Shaping a helical minibinder against a Deinococcaceae protein tyrosine phosphatase

A surface that mixes aromatic rings with charged groups poses a double problem. A binder has to cover the rings with nonpolar atoms, yet any charge it shields from water needs a polar partner. The site considered here, on a protein tyrosine phosphatase from Deinococcaceae, is such a surface, built mostly from loops that set tryptophan and tyrosine beside acidic residues.

Target sequence: MKVLTVCLGNICRSPLAEVLVRKAFQDAGIEATVDSAGTGDWHLGELPDPRARKVAADHGIALTHPARQLSAQDFSDFDHILVMDEQNLRTVKKLQPTTSKARVKMIRDFDPLGKGAVPDPYYGTDEDFQVVWTMLERAANGFAASVAEQQTVQL

Starting binder, 75 residues: GEERRARRKLRKLAKRLEELEKMMEKVARAVEKAAAEGSPQLKYFVSRLKSGQRAYARVLREFEEEARRSGYLPQ

In silico complex, binder last:
Amino acid sequence: MKVLTVCLGNICRSPLAEVLVRKAFQDAGIEATVDSAGTGDWHLGELPDPRARKVAADHGIALTHPARQLSAQDFSDFDHILVMDEQNLRTVKKLQPTTSKARVKMIRDFDPLGKGAVPDPYYGTDEDFQVVWTMLERAANGFAASVAEQQTVQL
Amino acid sequence: GEERRARRKLRKLAKRLEELEKMMEKVARAVEKAAAEGSPQLKYFVSRLKSGQRAYARVLREFEEEARRSGYLPQ
């Protein structure tokens, strides 16, 4: 199972989604490769936003992957591409080759408390990053549960 | 009291407006540099500035609402 999380800059939302999806798969006993990328190139090589790194560190997780841009190869390499908002969804689907079988969905499609966007916390406070963390944790756990259910049904 | 609580909330909102202004000022300088250099990042920074303007407007509305509720501004 290979999963890519995607937002605009790959510094605030998708790095948090990456580690939370990885943790959710580990907790569910599902072997998976998880990575993240941005639709843009504005932050290439930068570490995640210090506020994102702080909220993850408060939960014992280091964010260490430098920002990178989504590429055509990603559509071949990943089974699932989870985006943060509708702008991300439109951009990724427009870039997706017609031959790609990667499933592109908004990550909150799997949030048991309701669908929608993960808000961009850039102009927010540390509290907004905590809200984003909690929201992504719910969605990541819901996604892992849906994968586990699908694997059981396909026996 | 109630008036002291209202002043505390207004001060918090005013501090938030100041923080947003500082963030937008940094982005505005990035817009100026990108425009001067013909940078492909101009669109990104303009979009980021617009998002900041929306955030600022939201907090300003909250400030005005609280000020009106507390009698510091007319209805």

The binder meets the site with helices 1 and 2. Each variant makes one or two swaps in the current lead, the best design so far. All structures and outcomes here come from computational prediction, and real binding may differ.

1. The first variant combines M23E and R48D. Binder residues M23, on helix 1, and R48, on helix 2, both lie against target Y122 and Y123. R48 also forms a salt bridge with target D120 and a backbone hydrogen bond to Y123. Incorporating these swaps is predicted to reduce affinity, so the starting design stays. No reliable bound arrangement emerges. An acid facing target D120 would plausibly be repelled, though either swap could be responsible.

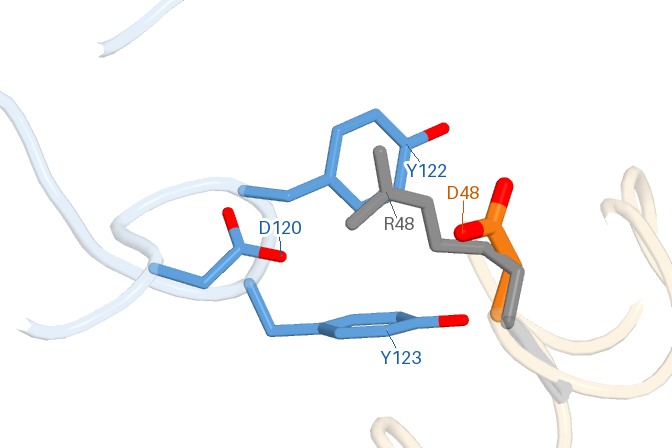
Overlay of R48D near target D120, Y122 and Y123, with the old side chain gray, the new one orange and target residues blue. Here and below, any dashes link polar atoms that lie close in one sampled model; some don't hold up in repeat predictions, and the text doesn't count them.

2. M23R and R48V replace the same methionine and arginine beside the target's tyrosine pair. Compared with the current lead, these swaps produce far tighter predicted binding, and both are kept. Binder R23 still covers both tyrosines and adds a backbone hydrogen bond to Y122, despite the nearby positive charge of target R51. V48 holds on to Y123 but gives up the salt bridge, while binder K26 gains contacts with target H43 and E46. The new interactions may outweigh the lost ones, but neither swap can be credited alone.

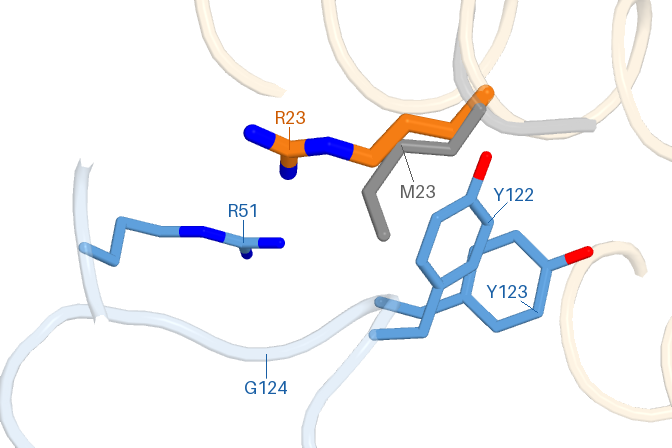
Overlay of M23R with target R51, Y122, Y123 and G124.

3. L20Y and A30L enlarge two helix 1 residues that rest on target Y123 and W42, respectively. After these swaps, predicted affinity is far lower, and the current lead stands. The binder has no dependable placement, perhaps because one or both larger side chains crowd the target's rings.

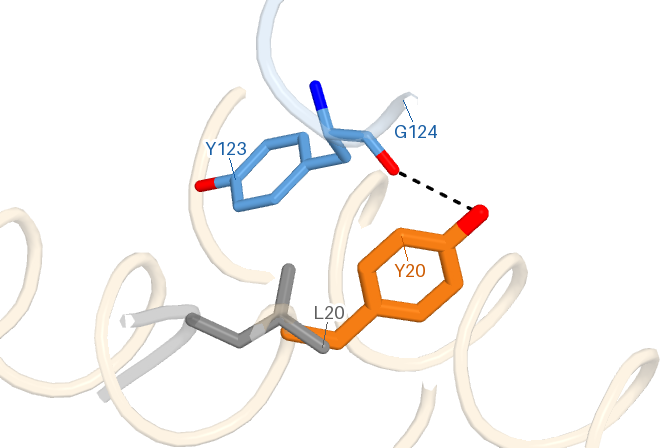
L20Y beside target Y123 and G124.

4. Q41L replaces a helix 2 glutamine that lies against target T39 and hydrogen bonds to it, including to its backbone. The binder bearing Q41L is predicted to underperform the current lead, so glutamine stays. Leucine only grazes target T39, G40 and T91, and binder S51 loses contact with target Y123. The likely cost is that a hydrocarbon side chain cannot replace the amide's hydrogen bonds.

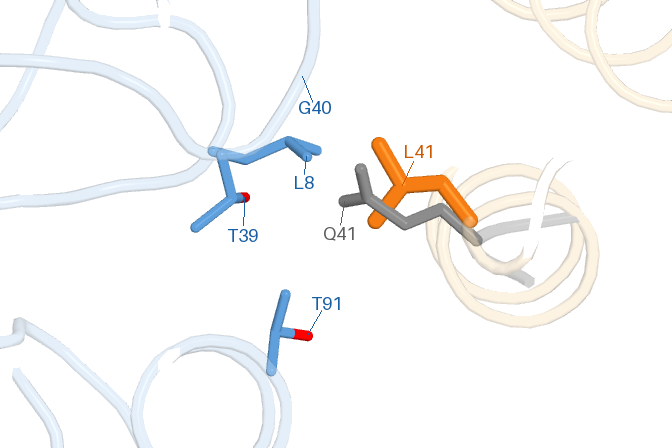
Q41L among target L8, T39, G40 and T91.

5. Y44R and L49A both alter helix 2. Binder Y44 sits against target L8 and Q87 and hydrogen bonds to D85 and N88, while L49 just brushes target Y123. The predicted affinity conferred by this pair trails that of the current lead by a wide margin, and both are dropped. With no trustworthy complex to inspect, the loss of the tyrosine's contacts is only a possible cause.

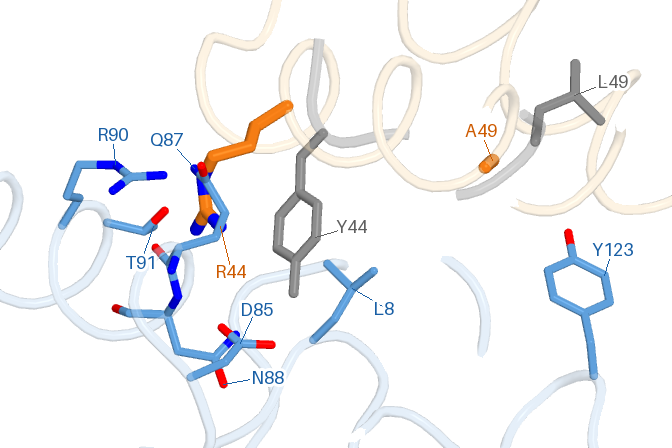
Overlay of Y44R and L49A with target residues including L8, D85, Q87, N88 and Y123.

6. M24R and Q41D put charges where the binder's methionine meets target Y123 and its glutamine bonds to target T39. Engagement of the target by this variant is expected to wane sharply, leaving the current lead in place. Its binding geometry is uncertain. Either new charge might lose contact with water without finding a compensating partner.

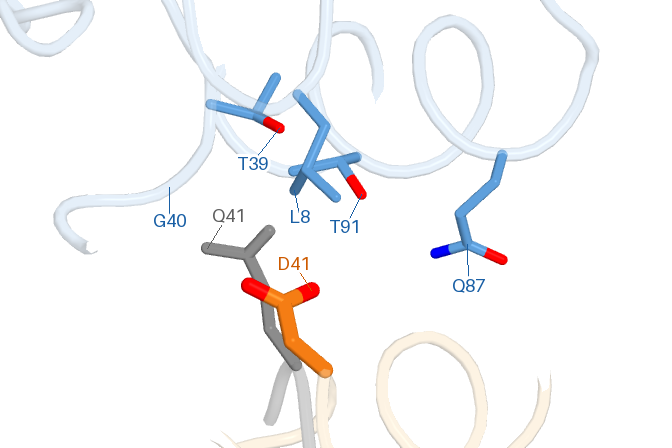
Q41D near target L8, T39, G40, Q87 and T91.

7. R16V shortens a helix 1 residue resting on target T125, and A55E adds an acid on helix 2 at the fringe of target Y123. Incorporating both is predicted to reduce affinity greatly, so neither is kept. The binder settles in a different orientation, where V16 has no consistent contact and E55 skims target M135. The shift suggests that the pair disfavors the original fit, without showing which swap does so.

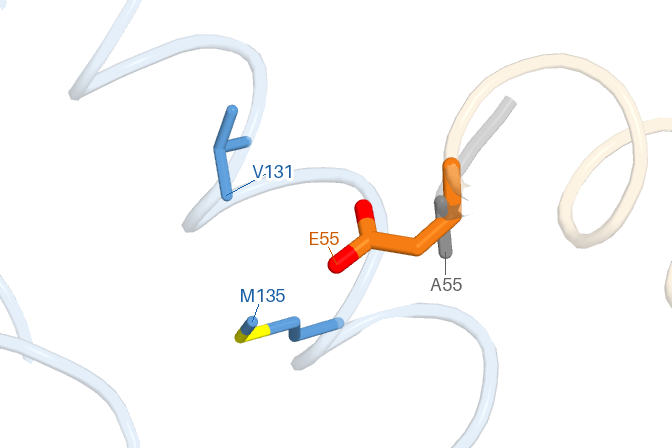
Overlay of A55E with target V131 and M135.

8. R23E reverses the charge of the binder residue covering target Y122 and Y123, and K33Q neutralizes a helix 1 lysine paired with target D41. Relative to the current lead, these swaps produce far looser predicted binding and are set aside. No clear binding mode appears. Both make the binder more negative, which probably suits this acidic site poorly.

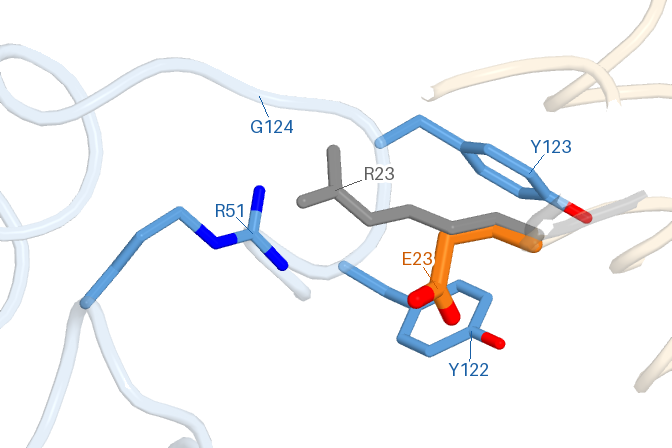
Overlay of R23E with target R51, Y122, Y123 and G124.

9. L20Y changes the binder leucine on target Y123, while Y44L changes the tyrosine that meets target L8, D85, Q87 and N88. After these swaps, modelled affinity is far lower, and the current lead is retained. The binder cannot be placed reliably. Crowding at position 20 would fit both this result and variant 3, but each includes a second swap.

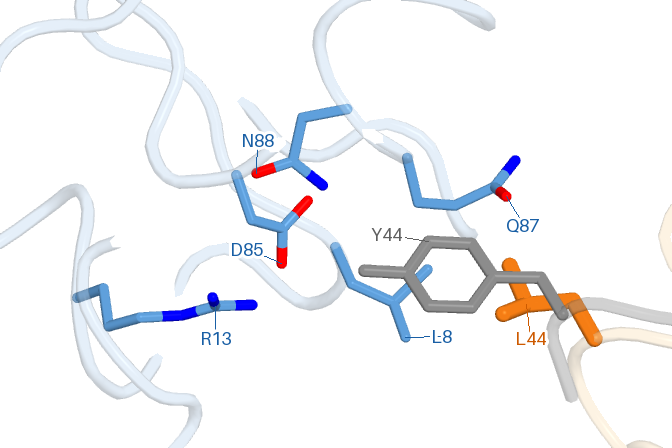
Y44L among target L8, R13, D85, Q87 and N88.

10. R16Y and V48K replace the binder arginine on target T125 and the valine on target Y123. The binder bearing both is predicted to outperform the current lead and takes its place. Y16 keeps the T125 contact and hydrogen bonds to the backbone of Y123. K48 retains the backbone bond to Y123, lies along target W42 and Y122, and restores the D120 salt bridge. Together these gains seem to outweigh hydrogen bonds lost from binder Q41 to target T39 and from binder Y44 to target N88.

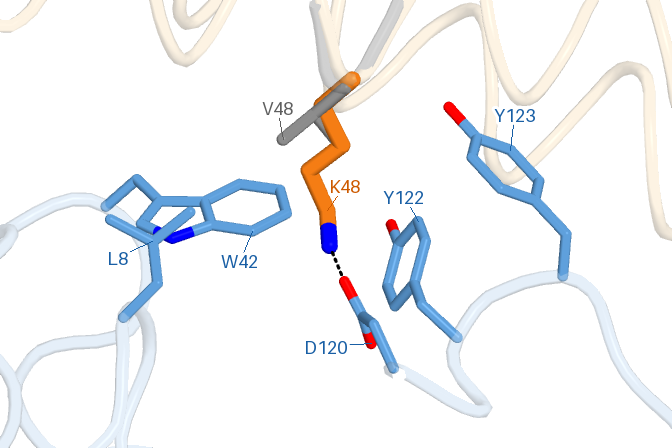
V48K with target L8, W42, D120, Y122 and Y123.

11. Y44G removes the binder ring resting on target Q87, and G52M adds a side chain where helix 2 only just reaches target Y123. The predicted affinity conferred by these swaps falls far below that of the current lead, and both are discarded. No convincing complex results. Glycine may loosen the helix and give up packing, or methionine may crowd Y123.

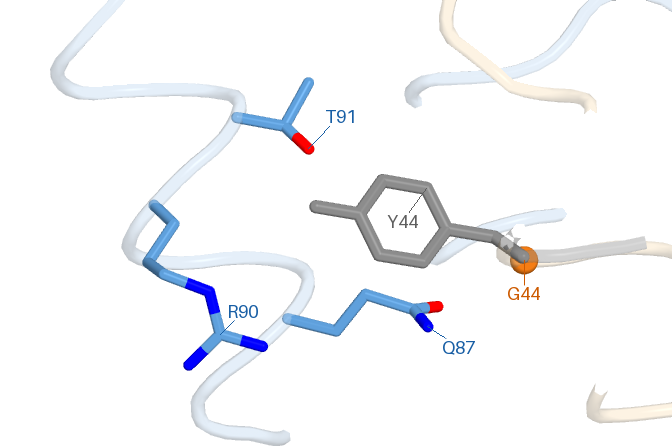
Overlay of Y44G with target Q87, R90 and T91.

12. K48R returns the starting residue to the position where lysine pairs with target D120 and contacts W42, Y122 and Y123. Engagement of the target is predicted to weaken, so lysine stays. Arginine keeps the salt bridge and adds packing against target L8 and Y123, while binder F45 loses its contact with L8. The contacts do not clearly explain the result, though the broader arginine tip may displace its neighbors.

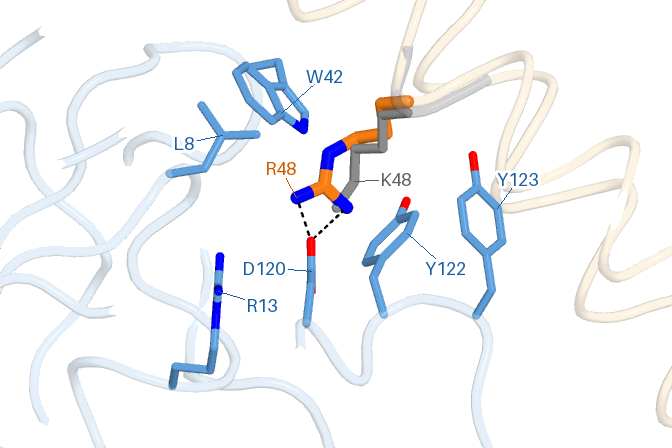
K48R among target L8, R13, W42, D120, Y122 and Y123.

13. M24V shortens a binder residue on target Y123, and Q41T replaces a glutamine that now only skims target L8, T39 and T91. Incorporating both is expected to leave affinity about the same, and the current lead is kept. V24 still meets Y123, and T41 settles against L8 and T39. Binder P40 reaches target T91 and binder Y44 bonds to target R13 and D85, but binder R23 loses its backbone bond to target Y122. Gains and losses may roughly cancel.

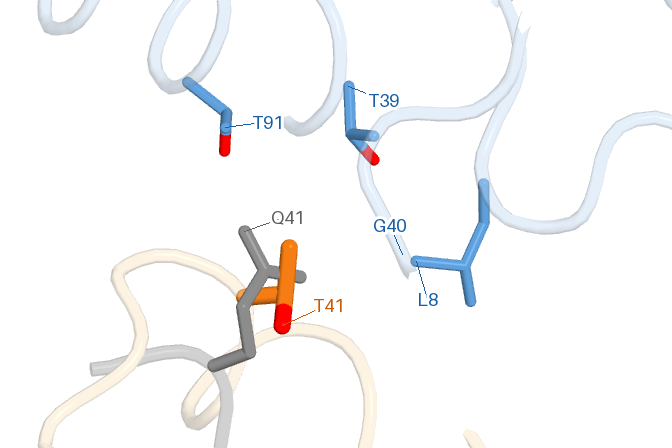
Q41T near target L8, T39, G40 and T91.

14. Y44V puts a small branched side chain in place of the binder tyrosine lying against target Q87. Compared with the current lead, it produces tighter predicted binding and is carried forward. Valine touches both Q87 and target L8. Its compact nonpolar shape probably fits this spot better than the ring. That would also agree with the losses seen with arginine, leucine and glycine, although each came with another swap.

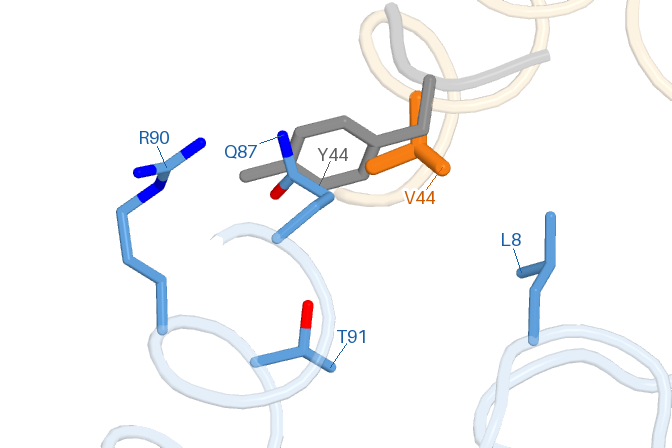
Y44V with target L8, Q87, R90 and T91.

15. Y16K replaces the binder tyrosine that rests on target T125 and hydrogen bonds to the backbone of Y123. After this swap, predicted affinity is lower, so tyrosine remains. Lysine bonds to the backbones of target Y123 and G124, but loses the T125 packing and brings a positive charge near target R51. A neutral ring appears to be worth more here than the added hydrogen bonding.

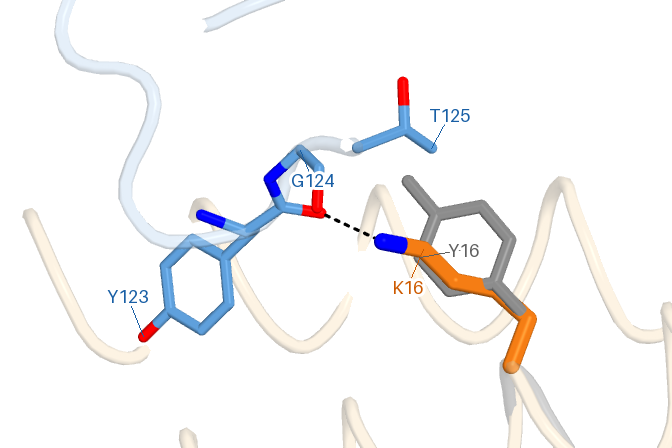
Y16K beside target Y123, G124 and T125.

16. A30Y enlarges the binder alanine against target W42, and L49V trims a leucine in faint contact with target Y123. The binder bearing both is predicted to fall far short of the current lead, and neither is adopted. Its position on the target is unresolved. As in variant 3, there may be too little room beside W42 for a large residue.

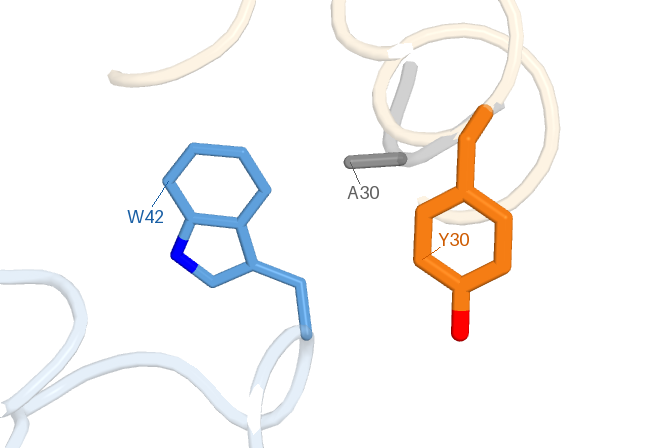
Overlay of A30Y with target W42.

17. R23E places an acid at the binder's contact with target Y122 and Y123, and V44L lengthens the residue on target L8 and Q87. The predicted affinity conferred by this pair lags far behind that of the current lead, which stands. There is no reliable complex to read. Each swap has appeared in another strongly disfavored pair, so charge at 23, shape at 44 or both could be the cause.

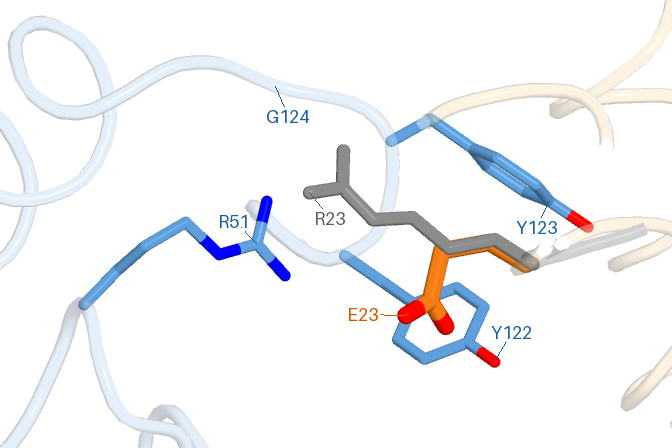
Overlay of R23E near target R51, Y122, Y123 and G124.

The best design overall is variant 14. It differs from the start by R16Y, M23R, Y44V and R48K, has a confidently modelled interface, and is predicted to bind far more tightly than the starting binder.

Final sequence: GEERRARRKLRKLAKYLEELEKRMEKVARAVEKAAAEGSPQLKVFVSKLKSGQRAYARVLREFEEEARRSGYLPQ

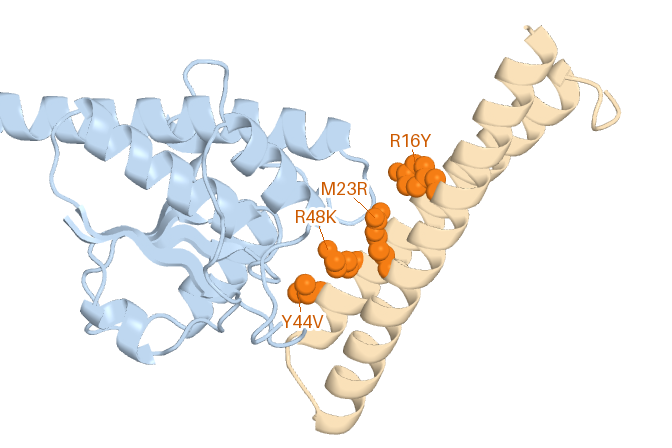
The final complex, with the target pale blue, the binder pale orange and the side chains that differ from the start as orange spheres.

The predictions favor a binder that covers the target's W42, Y122 and Y123 and offers positive charges to the acids around them. Binder L20, R23, M24, V27, A30, F45 and S51 supply much of that cover, while K26, K33 and K48 pair with target E46, D41 and D120, respectively. Single swaps give the clearest preferences: tyrosine over lysine at binder position 16, valine over tyrosine at 44, lysine over arginine at 48, and polar glutamine over leucine at 41. Valine at 24 and threonine at 41 are tolerated together.

The evidence on what else to avoid comes from paired swaps and is less certain. It argues against acids at binder positions 23 and 48, extra bulk at 20 and 30, new charges at 24 and 41, and arginine, leucine or glycine at 44. In these models, the target prefers closely fitting nonpolar surfaces against its rings and L8, with flexible basic side chains reaching its acids.